Mutating a minibinder against a winged helix-turn-helix protein

The target, a winged helix-turn-helix domain-containing protein from Enterobacterales (possibly a single domain of it): MHKHYIINNIVEFHPAASTLRDINNPDRVVVLNSPAGRCLLLLIDRAGSIVTQQEFLDIVWQSRGMLVSSNTYYQNISILRKGLKKIGFETDPIVTIPRIGLTLASDTQITVRESGNDSNLLIVFY

The starting design, a 93-residue minibinder: MNEEEKRQEKRMEKLFKEAMEQLEEEVSKYNMSEEKRRKLLEILRIGVETELDFLKQQQRERKGGELFAEEFLKELVKEFVEERKEVIREEAQ

In silico complex, binder last:
């Protein structure tokens, strides 16, 4: 995984390390467990769409041969939300769509950086 | 928790201890400032501890009480290590 994501010009997300880094204070780092990091990556990949609980279970866990309970899903979403708050998101960028799933807030801005500092692809939510 | 579950958790602990040793060895291959090395190792250590604790919790919560297969755990830890080696290489530049 070579892409890094800048979220709302506040946080740099490194999927391969499952870390959130404060852009304005790079010594501040929050480390997520790998499944919580993969949940955030899935939300970013599906920006503008709702990701269902079953899609999270399938893509984050079952694709890796791990069959887990819905409790594991809820715990990882909780870990992710807490990590985002700790690193500096005052407003939670993860929106619950009741009985359906999760999506990133519509005003979330994501800039993609590739390894080597030359990525300039900007992904803007609709 | 039964004796099989306790043995499995000890296997997990051993695998992640070896993972941390591999990551420490990988970091040692590169020149970087002492401050950068210390911060990188601390982030890696927290990541190993976090992943181990969560994997233990997932094992305890599996439906049917089935233990993760040993070969599955080995592959999961191997992937975890390889992902972090890439991070180390990026930080060393």

In the starting model, the binder's second helix ran across the target from Asp27, Val29 and Val31, past Asn33, Ser34 and Pro35, to a helical surface bearing Trp61 and Thr72. Its third helix met the target's Arg64, Met66, Ala16 and Ala17 and the histidines near the N-terminus. All structures here were predicted, and every statement about binding rests on a computed assessment of those models, not on measurement. Each round made one mutation in the baseline, the best design up to that point.

1. V87I added a methyl group to the binder's Val87, which rested on the target's Ala16 and Ala17 from the third helix. Computed binding went down, and the variant could not be placed on the target with confidence. The fit against these small residues may have left no room for a larger side chain.

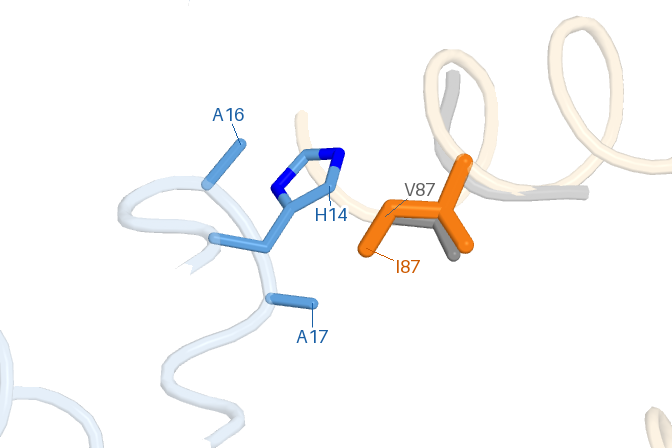
V87I beside the target's His14, Ala16 and Ala17, with the old side chain gray, the new one orange and target residues blue. Here and below, any dashes link polar atoms that lie close in one sampled model; the discussion ignores those that don't recur across predictions.

2. E83D shortened a third-helix glutamate that formed a salt bridge with the target's Arg64. The prediction was essentially unchanged, and the mutation was not kept. Asp83 lay against the target's Ala16 instead, while the binder's Glu86 gained a hydrogen bond to the backbone of the target's Met1. The salt bridge was either dispensable or offset by these contacts.

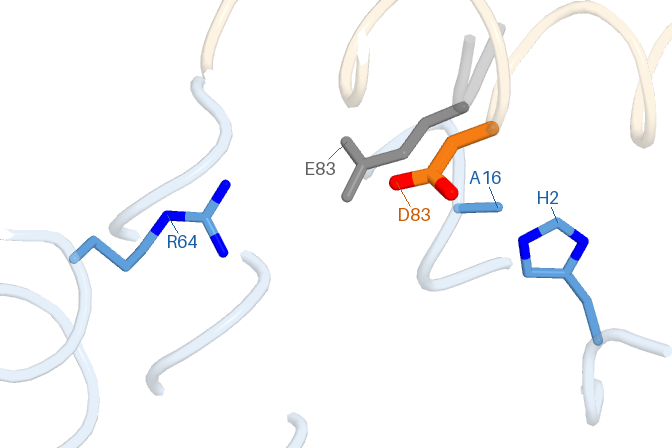
E83D with the target's His2, Ala16 and Arg64.

3. The binder's Glu86, also in the third helix, touched and hydrogen-bonded to the target's His2, and E86L made it nonpolar. Computed binding held level, so the baseline stood. Leucine still leaned on His2, the binder's Glu83 reached the target's Ala16, and its Glu91 paired with the target's Arg21. The lost hydrogen bond did not appear essential.

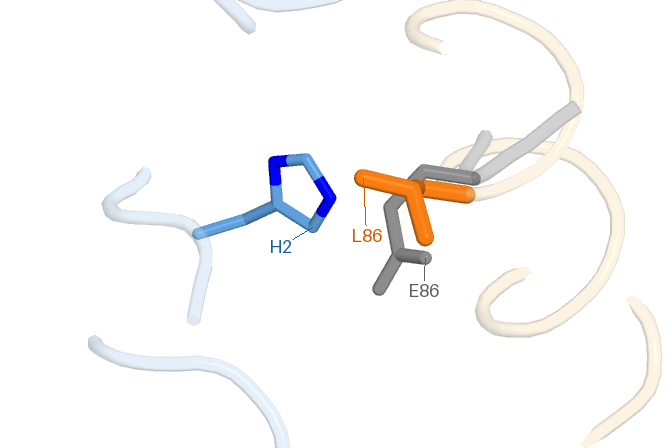
E86L next to the target's His2.

4. E51D removed a methylene from the second-helix Glu51, which lay against the target's Ser34 and hydrogen-bonded to both its side chain and its backbone. Computed binding went up sharply, and this design became the baseline. Asp51 made the same contacts, while the binder's Phe54 lost touch with the target's Asn33 and its Glu61 lost a hydrogen bond to the target's Gln75. These changes did not explain the gain, though a shorter, less flexible side chain might hold the carboxylate in place more easily.

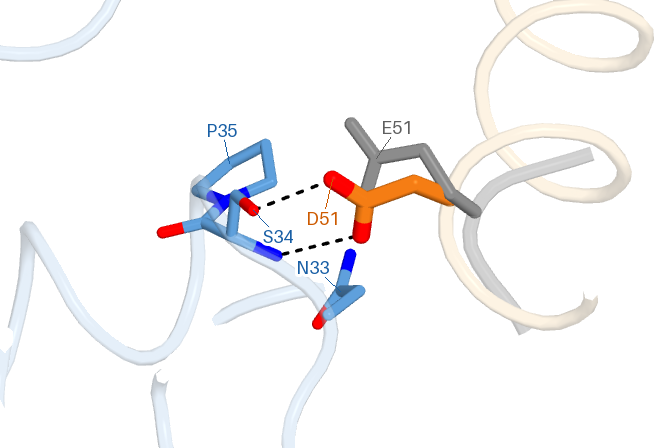
E51D with the target's Asn33, Ser34 and Pro35.

5. I43S put a small polar residue in place of the binder's Ile43, which sat against the target's Val29 from the second helix. The variant came out far behind in the prediction. Serine only grazed the target's Thr19, Val29 and Val31, suggesting that this strand surface needed a larger nonpolar side chain to cover it.

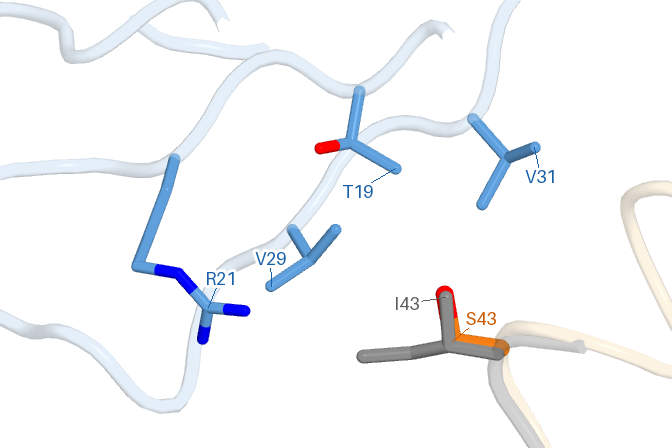
I43S among the target's Thr19, Arg21, Val29 and Val31.

6. Further along the second helix, Q57D replaced a glutamine that had hydrogen-bonded to the target's Gln75 in the starting model. Computed binding hardly moved, and Gln57 stayed. The aspartate made no lasting contact with the target, so the original bond probably contributed little.

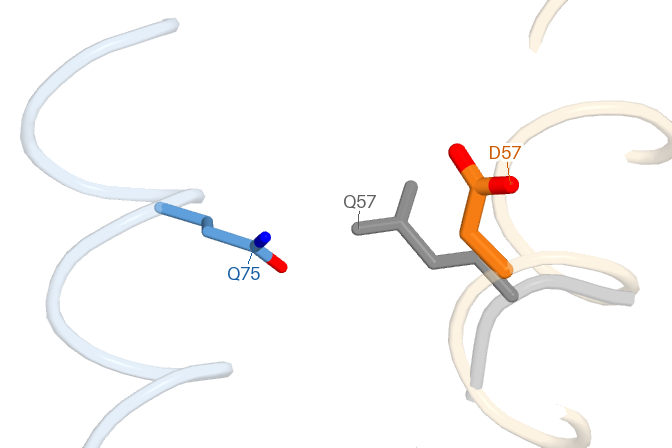
Q57D near the target's Gln75.

7. E79Y exchanged the third-helix Glu79, a salt-bridge partner of the target's Arg64, for tyrosine. Computed binding went down steeply, and no reliable bound arrangement emerged. Losing the negative charge opposite the arginine was a likely cause, and the bulk of the ring may have added to it.

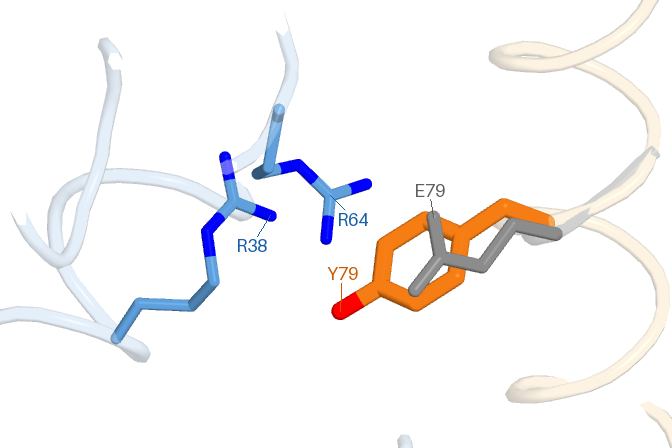
E79Y, laid onto the earlier design's pose, with the target's Arg38 and Arg64.

8. G47H introduced a side chain at the binder's Gly47, where the second helix just brushed the target's Val31. In the prediction, the variant fell far behind, and its position on the target became uncertain. Glycine presumably allowed a close approach that an imidazole ring obstructed.

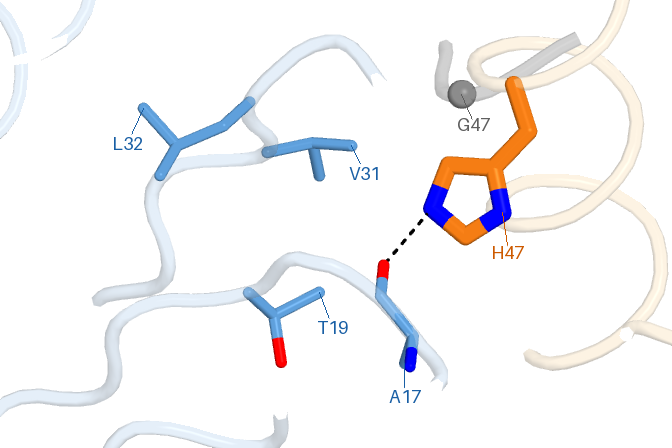
G47H with the target's Ala17, Thr19, Val31 and Leu32.

9. The neighbouring Ile46 of the binder lay on the target's Val31, and I46F made it aromatic. A large drop in computed binding followed. Phenylalanine still reached Val31, but the salt bridge between the binder's Lys39 and the target's Asp27 disappeared. The ring may have nudged this end of the helix out of position.

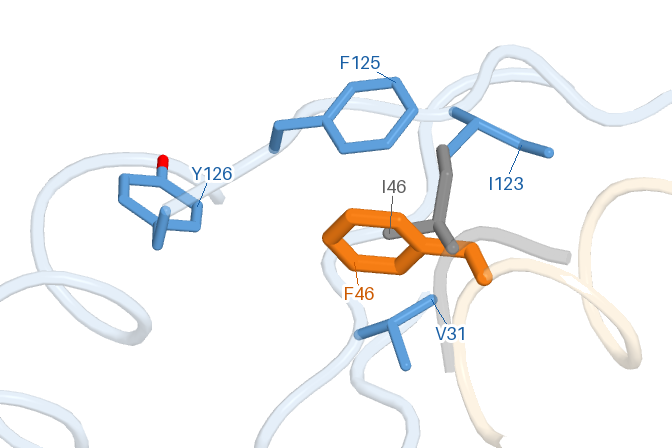
I46F with the target's Val31, Ile123, Phe125 and Tyr126.

10. Y30F removed the hydroxyl from Tyr30, a binder loop residue with no persistent target contact. The variant came out neither ahead nor behind in the prediction and was set aside. Phe30 made no persistent contact either, consistent with a position outside the working interface.

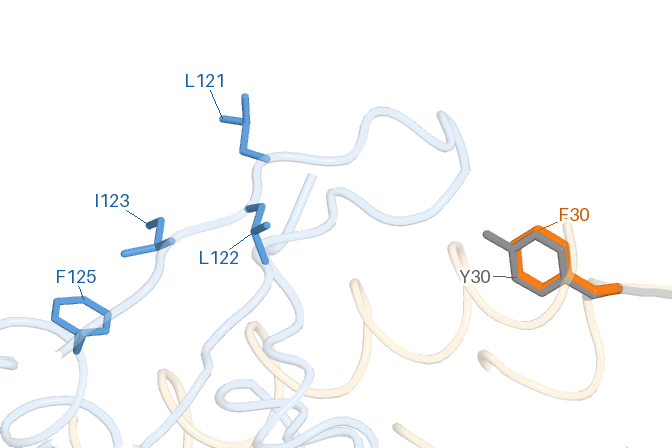
Y30F with the target's Leu121, Leu122, Ile123 and Phe125.

11. D51L swapped the binder's Asp51, hydrogen-bonded to the side chain and backbone of the target's Ser34, for a similarly branched but nonpolar residue. Computed binding went far down, with no trustworthy placement of the binder. Leucine cannot accept hydrogen bonds and would probably have left the serine's polar groups without a partner.

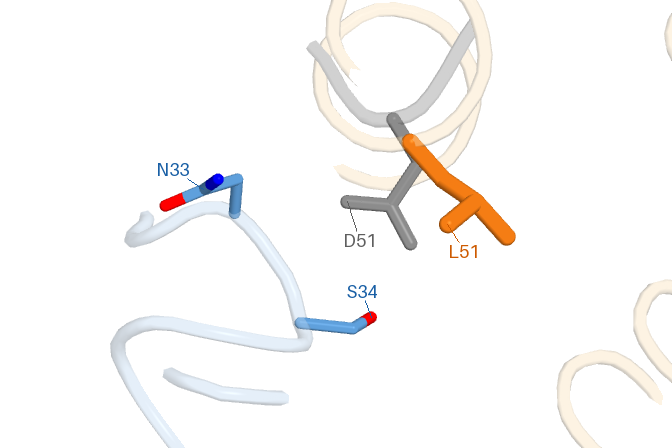
D51L, laid onto the earlier design's pose, beside the target's Asn33 and Ser34.

12. K39W placed tryptophan at the second-helix Lys39, which formed a salt bridge with the target's Asp27. This design came out behind in the prediction. The indole settled against the target's Arg21 and Val29, but that packing apparently did not make up for the lost charge pair.

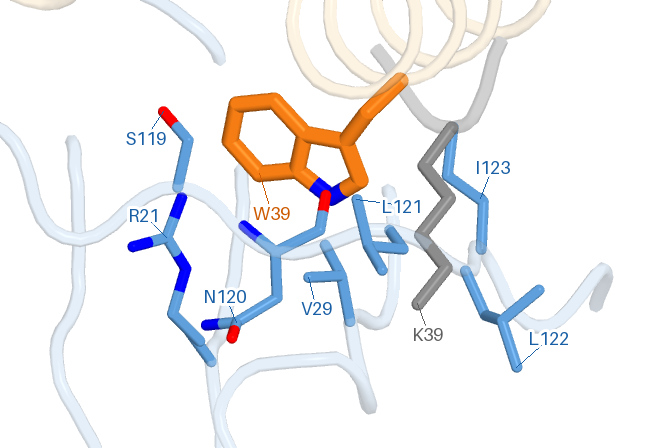
K39W with the target's Arg21, Val29 and Ser119 to Ile123.

13. In the baseline, the third-helix Arg84 lay across the target's Ala17 and hydrogen-bonded to Ser34 and the backbone of Ala16 and Ala17. R84T replaced it with threonine. Computed binding went down heavily, and the model gave no dependable complex. Threonine was probably too short to span these two parts of the target, and it lacked arginine's several hydrogen-bond donors.

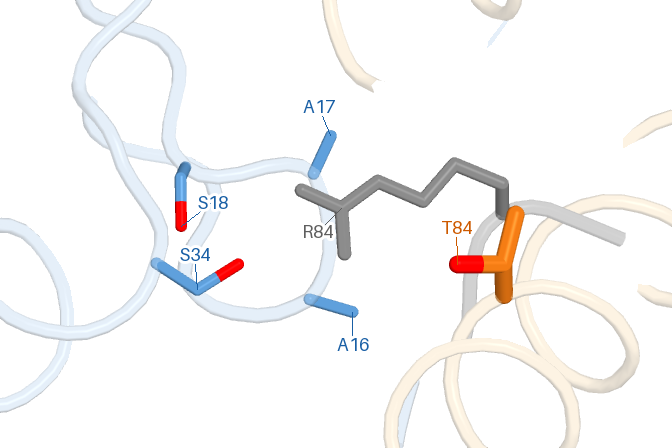
R84T with the target's Ala16, Ala17, Ser18 and Ser34.

14. D51S put a hydroxyl in place of the binder carboxylate that held the target's Ser34. The prediction left this variant far behind, without a well-defined binding position. Polarity alone seemed insufficient. Since glutamate and aspartate both made the Ser34 bonds, whereas leucine and serine gave no reliable complex, the site probably called for a carboxylate.

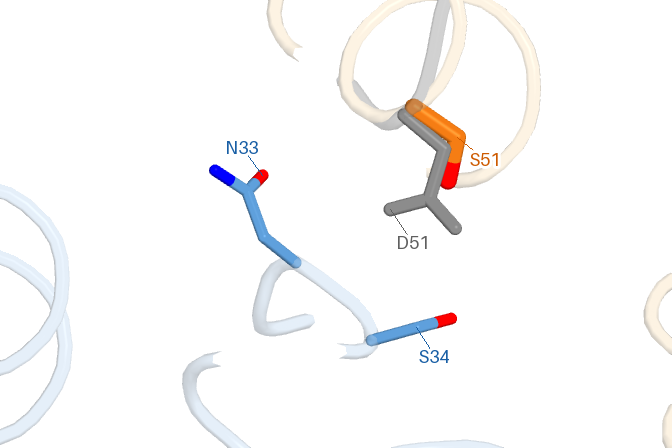
D51S beside the target's Asn33 and Ser34.

15. I46E brought a charge to the binder's Ile46, which rested on the target's Val31. Computed binding stayed about where it was, and isoleucine was retained. Glutamate also lay against Val31, presumably through its methylene groups. Taken with I46F, this suggested that the position was more sensitive to bulk than to polarity.

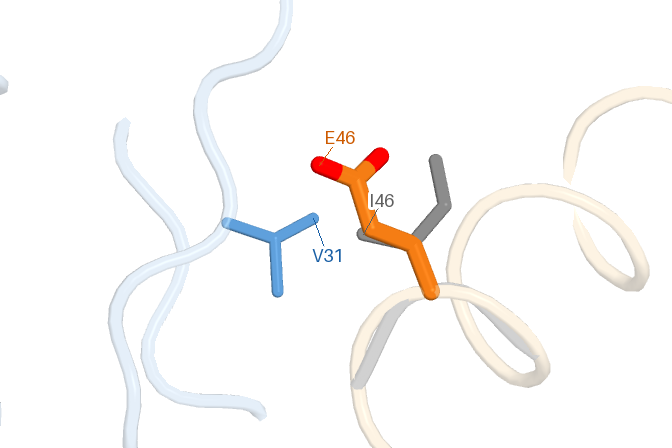
I46E next to the target's Val31.

16. E79R reversed the charge of the binder's Glu79, which was paired with the target's Arg64. Computed binding went down. Arg79 made only glancing contact with Arg64, although the binder's Gln58 gained a hydrogen bond to the target's Thr72. Both this and E79Y pointed to a need for an acidic residue. Tyrosine had cost more despite being neutral, perhaps because a flexible arginine could move aside.

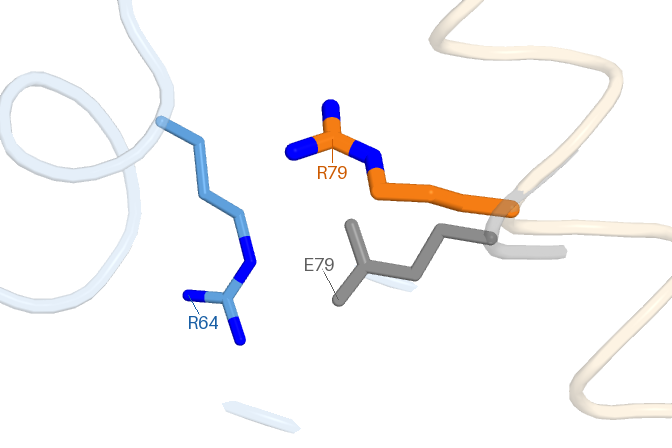
E79R with the target's Arg64.

17. T50N substituted asparagine for the second-helix Thr50, which lay against the target's Asn33. The variant came out far ahead in the prediction and became the new baseline, carrying Asp51 with it. Asn50 kept the Asn33 contact and added a hydrogen bond to the backbone of the target's Val31. The binder's Phe54 left the target's Asn76 and met Trp61 and Met66, while its Gln58 hydrogen-bonded to the target's Thr72. The amide probably anchored the helix to the strand, seating the residues further along more favorably.

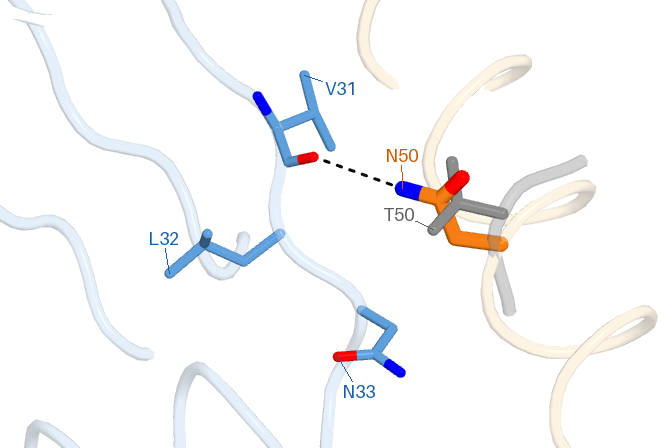
T50N with the target's Val31, Leu32 and Asn33.

18. Q58D shortened and charged the second-helix Gln58, which now touched and hydrogen-bonded to the target's Thr72. The result was a steep fall in computed binding. Asp58 lay against the target's Met66 instead, and the binder's Phe54 lost its contacts with the target's Trp61 and Met66. New contacts from the binder's Glu61 and Lys63, to the target's Asn71 and Leu67 respectively, did not compensate. Glutamine's longer, neutral side chain probably suited this largely nonpolar corner better.

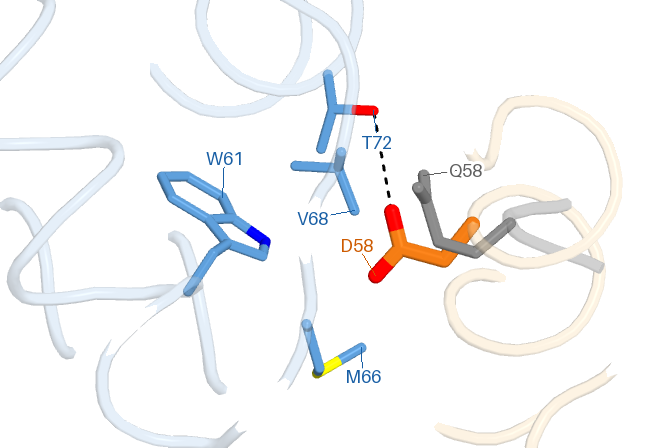
Q58D with the target's Trp61, Met66, Val68 and Thr72.

19. R84S cut back the binder's Arg84, which lay on the target's Ala17 and hydrogen-bonded to Ser34 and the Ala16 backbone. Computed binding went down by a wide margin. Ser84 had no stable target contact, and the binder's Asp51 no longer pressed against the target's Ser34. As with threonine, a short hydroxyl side chain seemed unable to replace arginine, which may also have helped position Asp51.

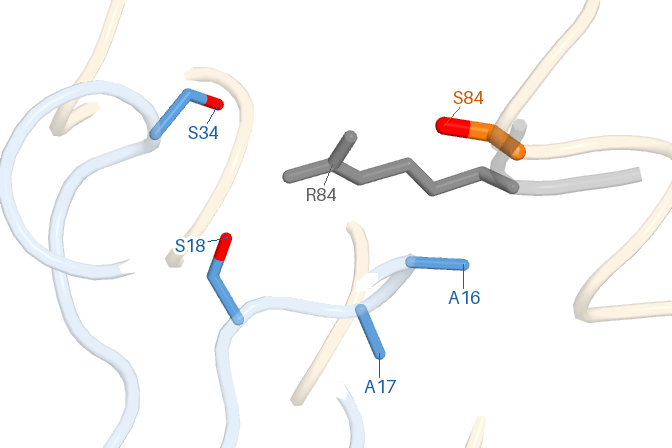
R84S with the target's Ala16, Ala17, Ser18 and Ser34.

The best design overall came from round 17 and combined E51D with T50N. It finished far ahead of the starting design in the prediction, with a confidently modelled interface.

Its sequence: MNEEEKRQEKRMEKLFKEAMEQLEEEVSKYNMSEEKRRKLLEILRIGVENDLDFLKQQQRERKGGELFAEEFLKELVKEFVEERKEVIREEAQ

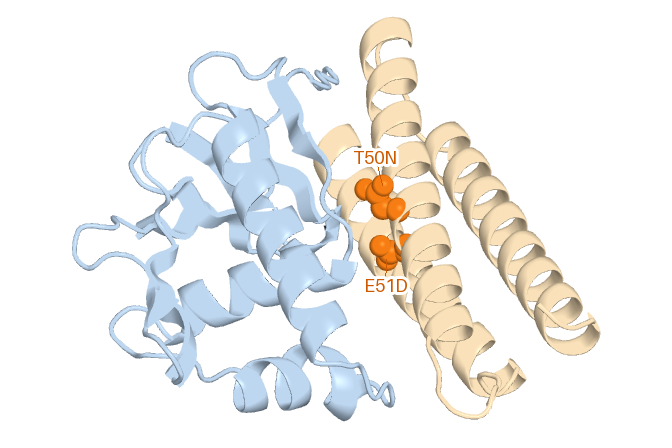
The whole final complex, with the target pale blue, the binder pale orange and the side chains that differ from the start shown as orange spheres.

The predictions favored a binder built around the target's Val31 to Ser34 segment. They preferred asparagine at binder position 50, bonded to the Val31 backbone, and a short carboxylate at 51, bonded to Ser34. Arginine at 84 linked that same serine to the target's Ala16 and Ala17. Beyond this core, they favored a nonpolar isoleucine at 43 over the target's Val29 and Val31, glutamine at 58 against its Thr72, and glutamate at 79 opposite its Arg64. Lysine did better than tryptophan at 39, although its salt bridge was not among the final model's contacts. The binder's Phe54, Phe68 and Phe72 covered the surface around the target's Met66, and its Glu90 bonded to the target's His4 and His14, but none of these was mutated, so their importance remained untested.

The predictions disfavored extra bulk at binder positions 46, 47 and 87, removal of the acid at 51 or 79, and short polar replacements at 43, 58 or 84. Positions 30, 57, 83 and 86 tolerated the substitutions tried, and 46 accepted glutamate, but none of these changes raised computed binding.